The binder covers a patch of NADH-quinone oxidoreductase from Bacillota where a helix, bearing a glutamate among hydrophobic side chains, meets a strand and a long stretch of loop.

Target sequence: MESNQVMKQIKEKYQQVEILDNHLLVPETDIKAVMKELRDAYGYNVLSNETAVDYQEYFEVIYNICRVPEGDMINIKVKIDREKAEIPSVVDIWPSAGWQEREIFDLLGIRFTDHPDMRRILLEDDFEGHPLRRDFKWVGGRD

The binder is a nanobody, which starts as: QVQLQESGGGLVQPGGSLRLSCAASGTILFGFPAGWYRQAPGKERELVASITLTFGTLYAESVEGRFTISRDNVKNTLYLQMNSLKPEDTAMYYCRDAYTRSWGQGTQVTVSS

Predicted starting complex, target first:
Amino acid sequence: MESNQVMKQIKEKYQQVEILDNHLLVPETDIKAVMKELRDAYGYNVLSNETAVDYQEYFEVIYNICRVPEGDMINIKVKIDREKAEIPSVVDIWPSAGWQEREIFDLLGIRFTDHPDMRRILLEDDFEGHPLRRDFKWVGGRD
Amino acid sequence: QVQLQESGGGLVQPGGSLRLSCAASGTILFGFPAGWYRQAPGKERELVASITLTFGTLYAESVEGRFTISRDNVKNTLYLQMNSLKPEDTAMYYCRDAYTRSWGQGTQVTVSS
């Protein structure tokens, strides 16, 4: 089954999912169930990337998942509320997510619920703020 | 046991350049986030530059365009090239990898006329 057909079947099962320009836009509330089904029922056994973007009014979490040996990829995006800034972790589905989710937490301040070790990885624990946020200000501002 | 050893610091005039090195023994820096940090007297330690898994390289605003972080996979060494140095860059500089989260002894950089 080709990836376009897989996305159609996900949308048929999850009515709030949208298909946009060859990616799935998935509500935060459905993301864990959708991702588990993509891995277990459709064989997307590799998380090749997980990242996030601060669009100022919201955050967007972005996933690329692949099937090996088939080699096809699906792009998944989740818009999340910037103030709550929470999304379920996918580390129990793809263990490789663990370090990337910690980087996203450290630098953007998005918390991944049910992550086994949700701590900063680059900045010190007592550092105030998240440097990749658009509203972040370094101490002292510009030179 | 993982040990990180910083070197390459020194006294330099404003506008000068230095290249810091961080040699790692007992660990592999590749595949893990790593960074350079600095602490000036009386100030808190701050991230200067890092190599991330997710977002490429990251620089503090105060050093962007002047400093370049890099690593040599063969030598297992992290570098910080520092150009156009300013008195505000005076600090003890430390390297750290995200896996061990250990600090070395640091290397002093002093920018003074």

Every structure here is computed, and every change in binding is a model's estimate rather than a measurement. Residues are numbered sequentially along each chain, not by an antibody scheme.

## Variant 1: three loops

L53Y+L58Y+R96I gives a large predicted loss. In the starting design, CDR2's Leu53 touches target Glu103 and its Leu58 rests on target Leu107 and Leu132, while CDR3's Arg96 only grazes the surface. The variant cannot be placed reliably, so contacts do not reveal which edit is responsible.

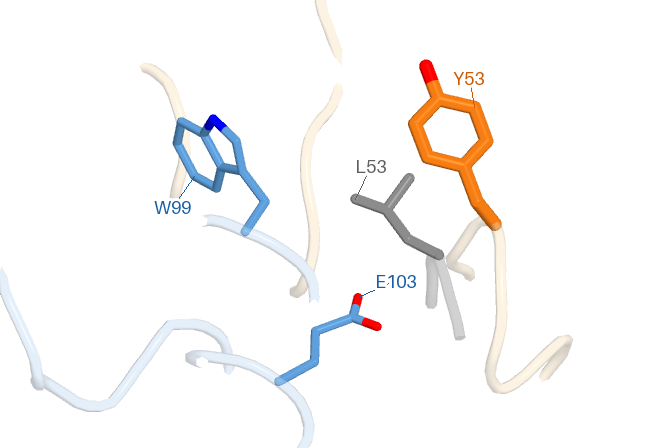
L53Y laid onto the earlier design's pose, with the old side chain in gray, the new one in orange, and target Trp99 and Glu103 in blue. Here and below, any dashes link polar atoms that lie close in one sampled model; some don't hold up in repeat predictions, and the text doesn't count them.

## Variant 2: two rings and a lysine

P33Y+L53F+R101K is predicted to stabilize the complex and becomes the working design. In CDR1, Pro33 touches only target Glu103 and Leu122. Tyrosine also reaches target Trp99 and Ile121 and hydrogen bonds to Glu103, its ring and hydroxyl suiting a hydrophobic surface with a charge in it.

The binder's Phe53 lies against target Gln100, and CDR3's Lys101 forms a salt bridge with target Asp125, though it remains near the target's positive Arg119. Any of the three edits may contribute.

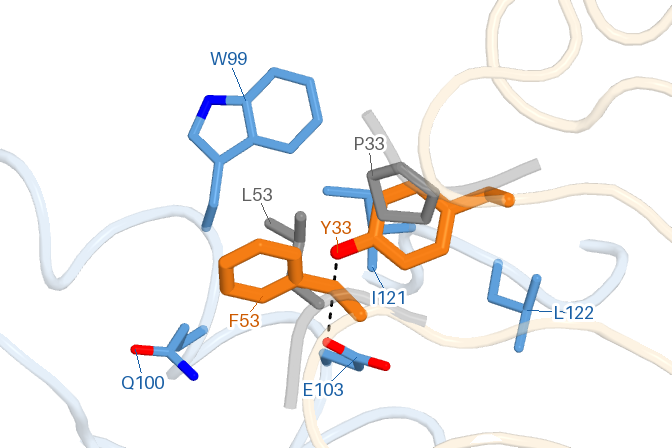
P33Y and L53F beside target Trp99, Gln100, Glu103, Ile121 and Leu122.

## Variant 3: leucine at 55

Predicted affinity decreases sharply with F55L. CDR2's Phe55 sits in a largely hydrophobic pocket formed by target Glu103, Ile104, Leu107, Leu108 and Leu132. Leucine is hydrophobic too, and with no dependable model of this complex, the loss in this background is unexplained.

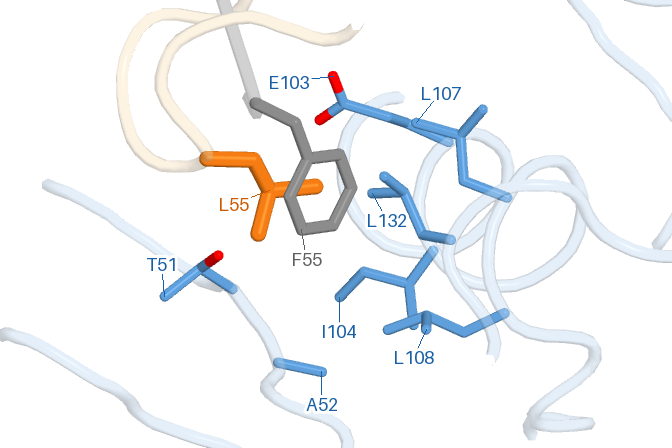
F55L among target Ile104, Leu107, Leu108 and Leu132.

## Variant 4: lysine at 98

A98K is predicted to be strongly deleterious. CDR3's small Ala98 rests on target Leu122. A long, charged side chain probably fits badly there, although the variant's position is too uncertain to confirm it.

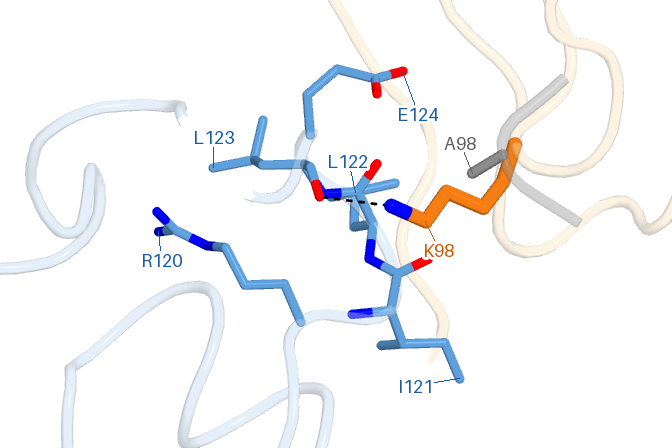
A98K beside the target segment from Arg120 to Glu124.

## Variant 5: glycine at 52

T52G brings a predicted gain and is carried forward. CDR2's Thr52 hydrogen bonds to target Glu103 and touches target Leu107 and Leu122, nearly all of which glycine gives up. However, binder Thr54 now leans on Glu103, and the backbone of binder Phe55 hydrogen bonds to it. Removing the side chain may let the loop settle against the helix.

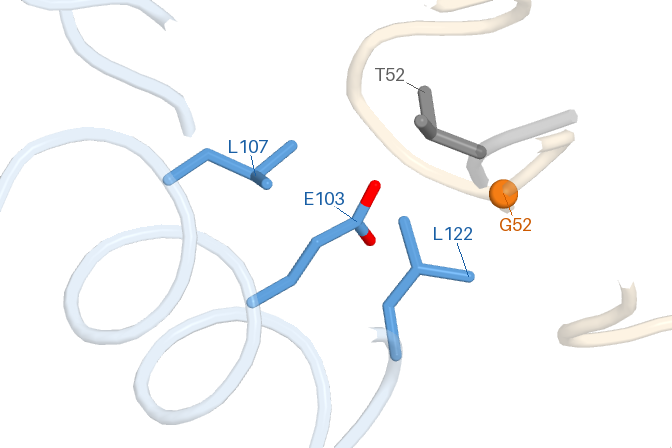
T52G near target Glu103, Leu107 and Leu122.

## Variant 6: tyrosine at 55

With F55Y, the nanobody is expected to be a weaker binder. Tyrosine adds a hydrogen bond to the backbone of target Ala52 but loses touch with target Leu108. The new bond may not repay the cost of burying a polar group in a greasy pocket.

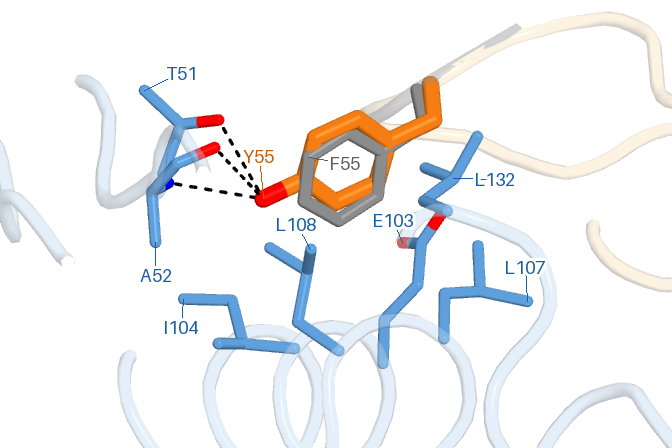
F55Y with target Ala52, Ile104, Leu107 and Leu108.

## Variant 7: trimming polar groups

S50A+T54V+R96S is predicted to be neutral and is not kept. In CDR2, Ala50 touches target Leu122 just as serine does, while Val54 preserves threonine's shape without its side-chain hydrogen bonds to target Gln100 and Glu103. Binder Ser96 loses arginine's bond to the Leu122 backbone, but framework Tyr37 picks one up, perhaps compensating.

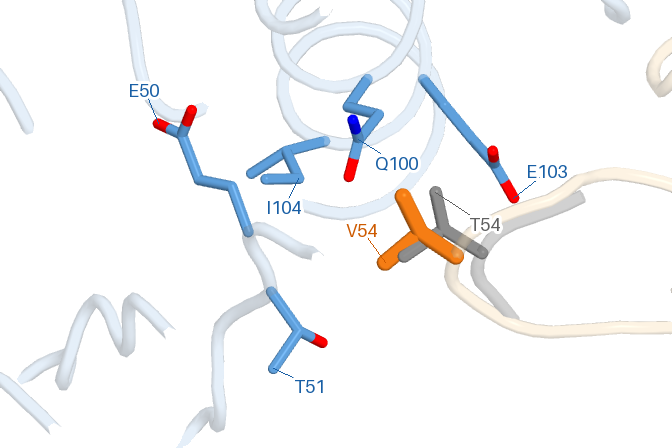
T54V beside target Thr51, Gln100 and Glu103.

## Variant 8: histidine at 55

F55H is predicted to destabilize the complex greatly. Like tyrosine, histidine bonds to the backbone of target Ala52 and lets go of target Leu108. Two polar rings making the same trade suggest that this pocket prefers nonpolar packing.

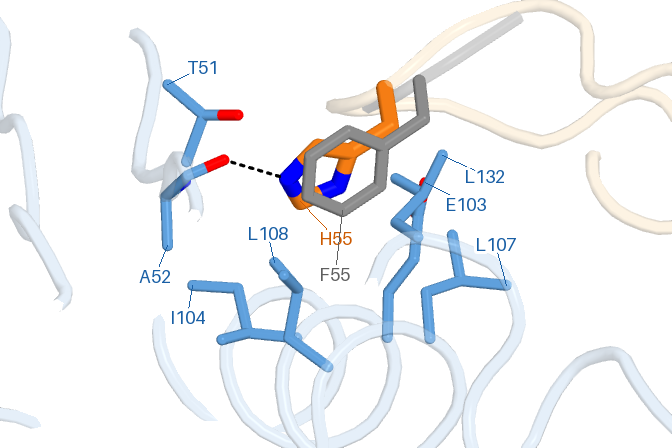
F55H with target Ala52, Ile104, Leu108 and Leu132.

## Variant 9: edits in CDR1 and CDR2

A large predicted loss follows Y33R+A34L+F53L, and no trustworthy binding arrangement emerges. Arginine replaces the binder ring that spans target Trp99, Ile121 and Leu122, a plausible cause. Added bulk at binder Ala34, which hardly meets the target, or the change at 53 could also matter.

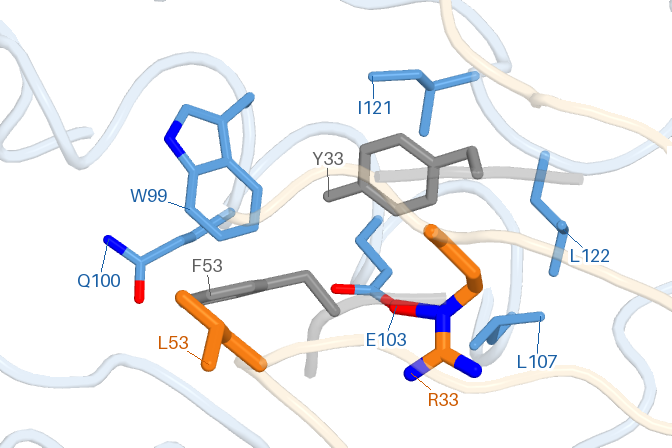
Y33R and F53L near target Trp99, Gln100, Glu103 and Leu122.

## Variant 10: three nonpolar replacements

F53L+T54L+Y99F leaves predicted affinity about unchanged, so the working design stays. Binder Leu53 trades contact with target Gln100 for a backbone bond to target Glu103. Binder Leu54 loses threonine's side-chain hydrogen bonds but reaches target Glu50 and Ile104, possibly an even exchange. CDR3's Phe99 meets target Trp99 as tyrosine does.

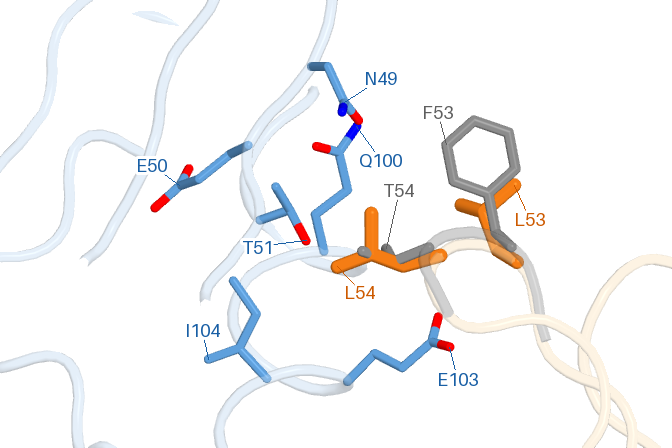
T54L and F53L with target Glu50, Gln100, Glu103 and Ile104.

## Variant 11: larger rings and a leucine

Y33W+I51L+F55Y is expected to be a much weaker binder. Binder Trp33 still hydrogen bonds to target Glu103 but no longer lies against it, and binder position 51 stays peripheral. Binder Tyr55 again misses target Leu108. Since F55Y alone costs less, the other edits probably add to the damage.

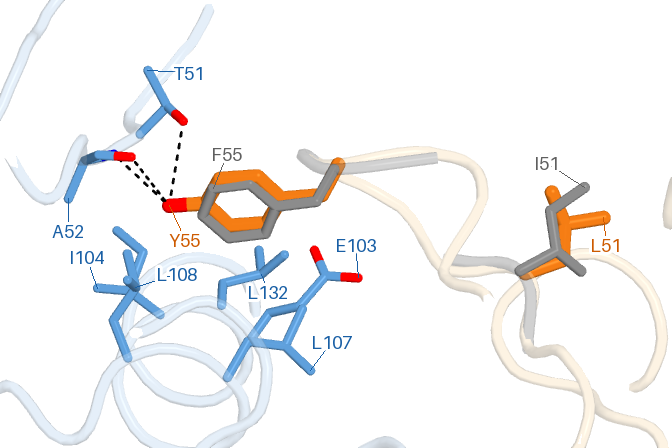
F55Y and I51L with target Ala52, Glu103, Leu107 and Leu108.

## Variant 12: edits in CDR1 and CDR3

For Y33W+Y99V+K101I, predicted affinity decreases steeply. The edits replace two binder tyrosines that touch target Trp99 and remove the charge paired with target Asp125. The new complex is too uncertain to show which change matters most.

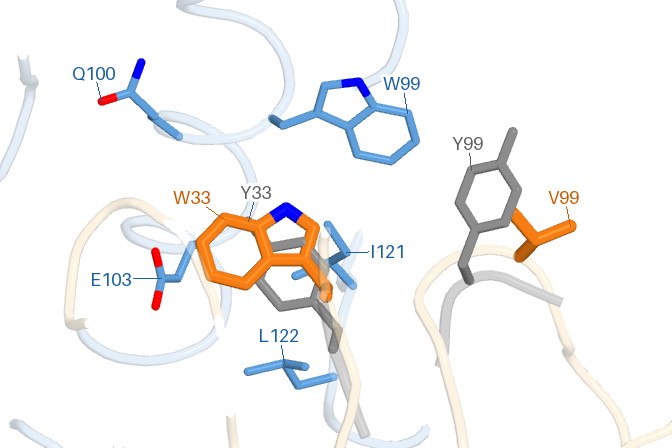
Y33W and Y99V around target Trp99, Glu103 and Ile121.

## Variant 13: replacing three aromatics

F55L+Y59A+Y99M is predicted to be beneficial, and all three edits join the working design. Binder Leu55 keeps every pocket contact of phenylalanine, including target Leu108. CDR3's flexible Met99 touches target Ile121 as well as Trp99, while binder position 59 remains at the margin. Binder Thr54 shifts its side-chain hydrogen bonding from the helix toward the target strand at Asn49 and Glu50.

F55L alone is a large predicted loss in variant 3, so context evidently matters. The binder's Gly52 or either accompanying edit may make leucine acceptable.

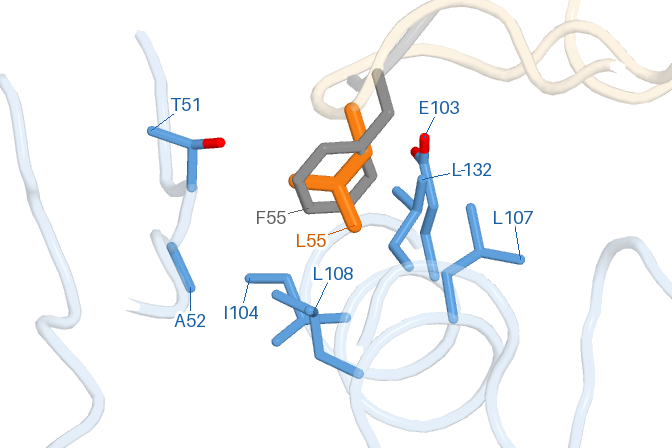
F55L surrounded by target Glu103, Ile104, Leu107, Leu108 and Leu132.

## Variant 14: asparagine at 98

A98N produces a large predicted loss. Asparagine keeps alanine's contact with target Leu122 and bonds to its backbone, as binder Tyr37 now does. Meanwhile, binder Arg96 loses its bond there and Tyr37 leaves target Glu124. Together with A98K, this suggests that the position needs something small and nonpolar.

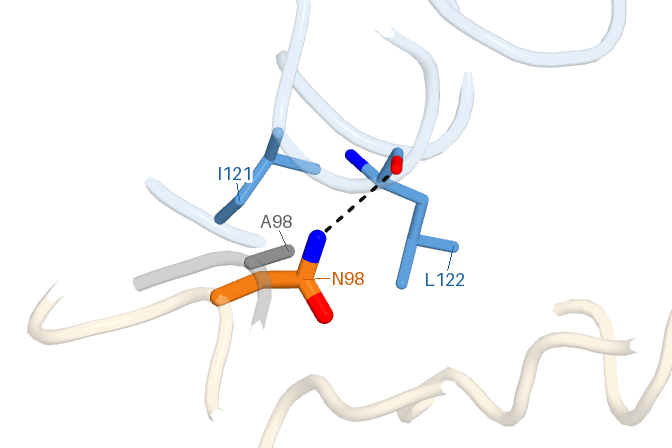
A98N next to target Ile121 and Leu122.

## Variant 15: smaller side chains

Y33P+F53L+T54S is predicted to destabilize the complex severely. The return to proline drops binder position 33's contacts with target Trp99 and Glu103. Binder Leu53 retains phenylalanine's contacts, while binder Ser54 covers less of the target than threonine. Lost packing at 33 and 54 is the likeliest explanation.

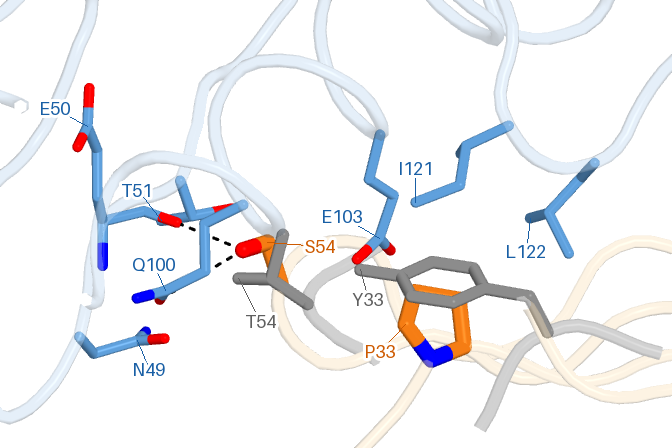
T54S and Y33P with target Glu50, Thr51, Trp99, Glu103 and Leu122.

## Variant 16: positions 33, 58 and 96

Y33M+L58F+R96K is predicted to be highly deleterious. Binder Met33 loses target Trp99 and the hydrogen bond to target Glu103. Binder Phe58 adds target Leu132, and binder Lys96 swaps a bond to the target's Leu122 backbone for a salt bridge with Glu124. These additions may fail to offset the missing tyrosine, though no edit is tested alone.

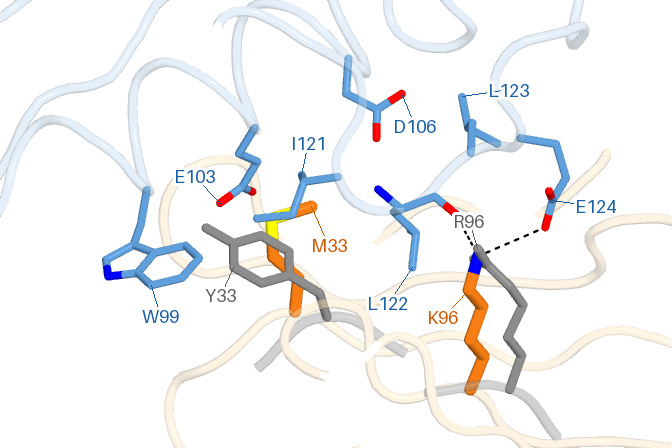
Y33M and R96K near target Trp99, Glu103, Leu122 and Glu124.

## What this target wants

The best design is variant 13, which carries P33Y+T52G+L53F+F55L+Y59A+Y99M+R101K. It has a confidently modelled interface and a large predicted gain over the start.

Final sequence: QVQLQESGGGLVQPGGSLRLSCAASGTILFGFYAGWYRQAPGKERELVASIGFTLGTLAAESVEGRFTISRDNVKNTLYLQMNSLKPEDTAMYYCRDAMTKSWGQGTQVTVSS

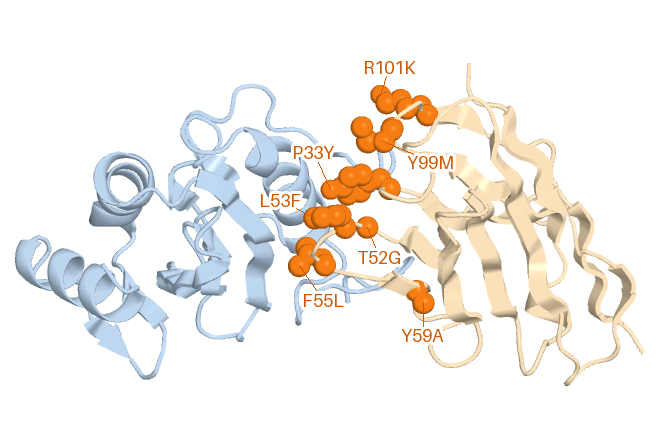
The final complex, with the target in pale blue, the binder in pale orange and side chains that differ from the start as orange spheres.

The predictions favor two anchors on the binder. One is tyrosine at 33, covering target Trp99, Ile121 and Leu122 while hydrogen bonding to Glu103. Every variant that replaces it fares much worse, though always alongside other edits. The other is a nonpolar side chain at 55 that reaches target Leu108: phenylalanine or, in a suitable background, leucine.

Around these anchors, the predictions favor glycine at binder position 52 and alanine at 98. The best model also has a hydrophobic binder residue at 99 against target Trp99, and a lysine at 101 near target Asp125. Binder position 54 appears more tolerant, with valine and leucine each turning up in a neutral combination. The changes to avoid are polar rings at 55 and larger polar or charged residues at 98, which lower predicted affinity even when they add a hydrogen bond.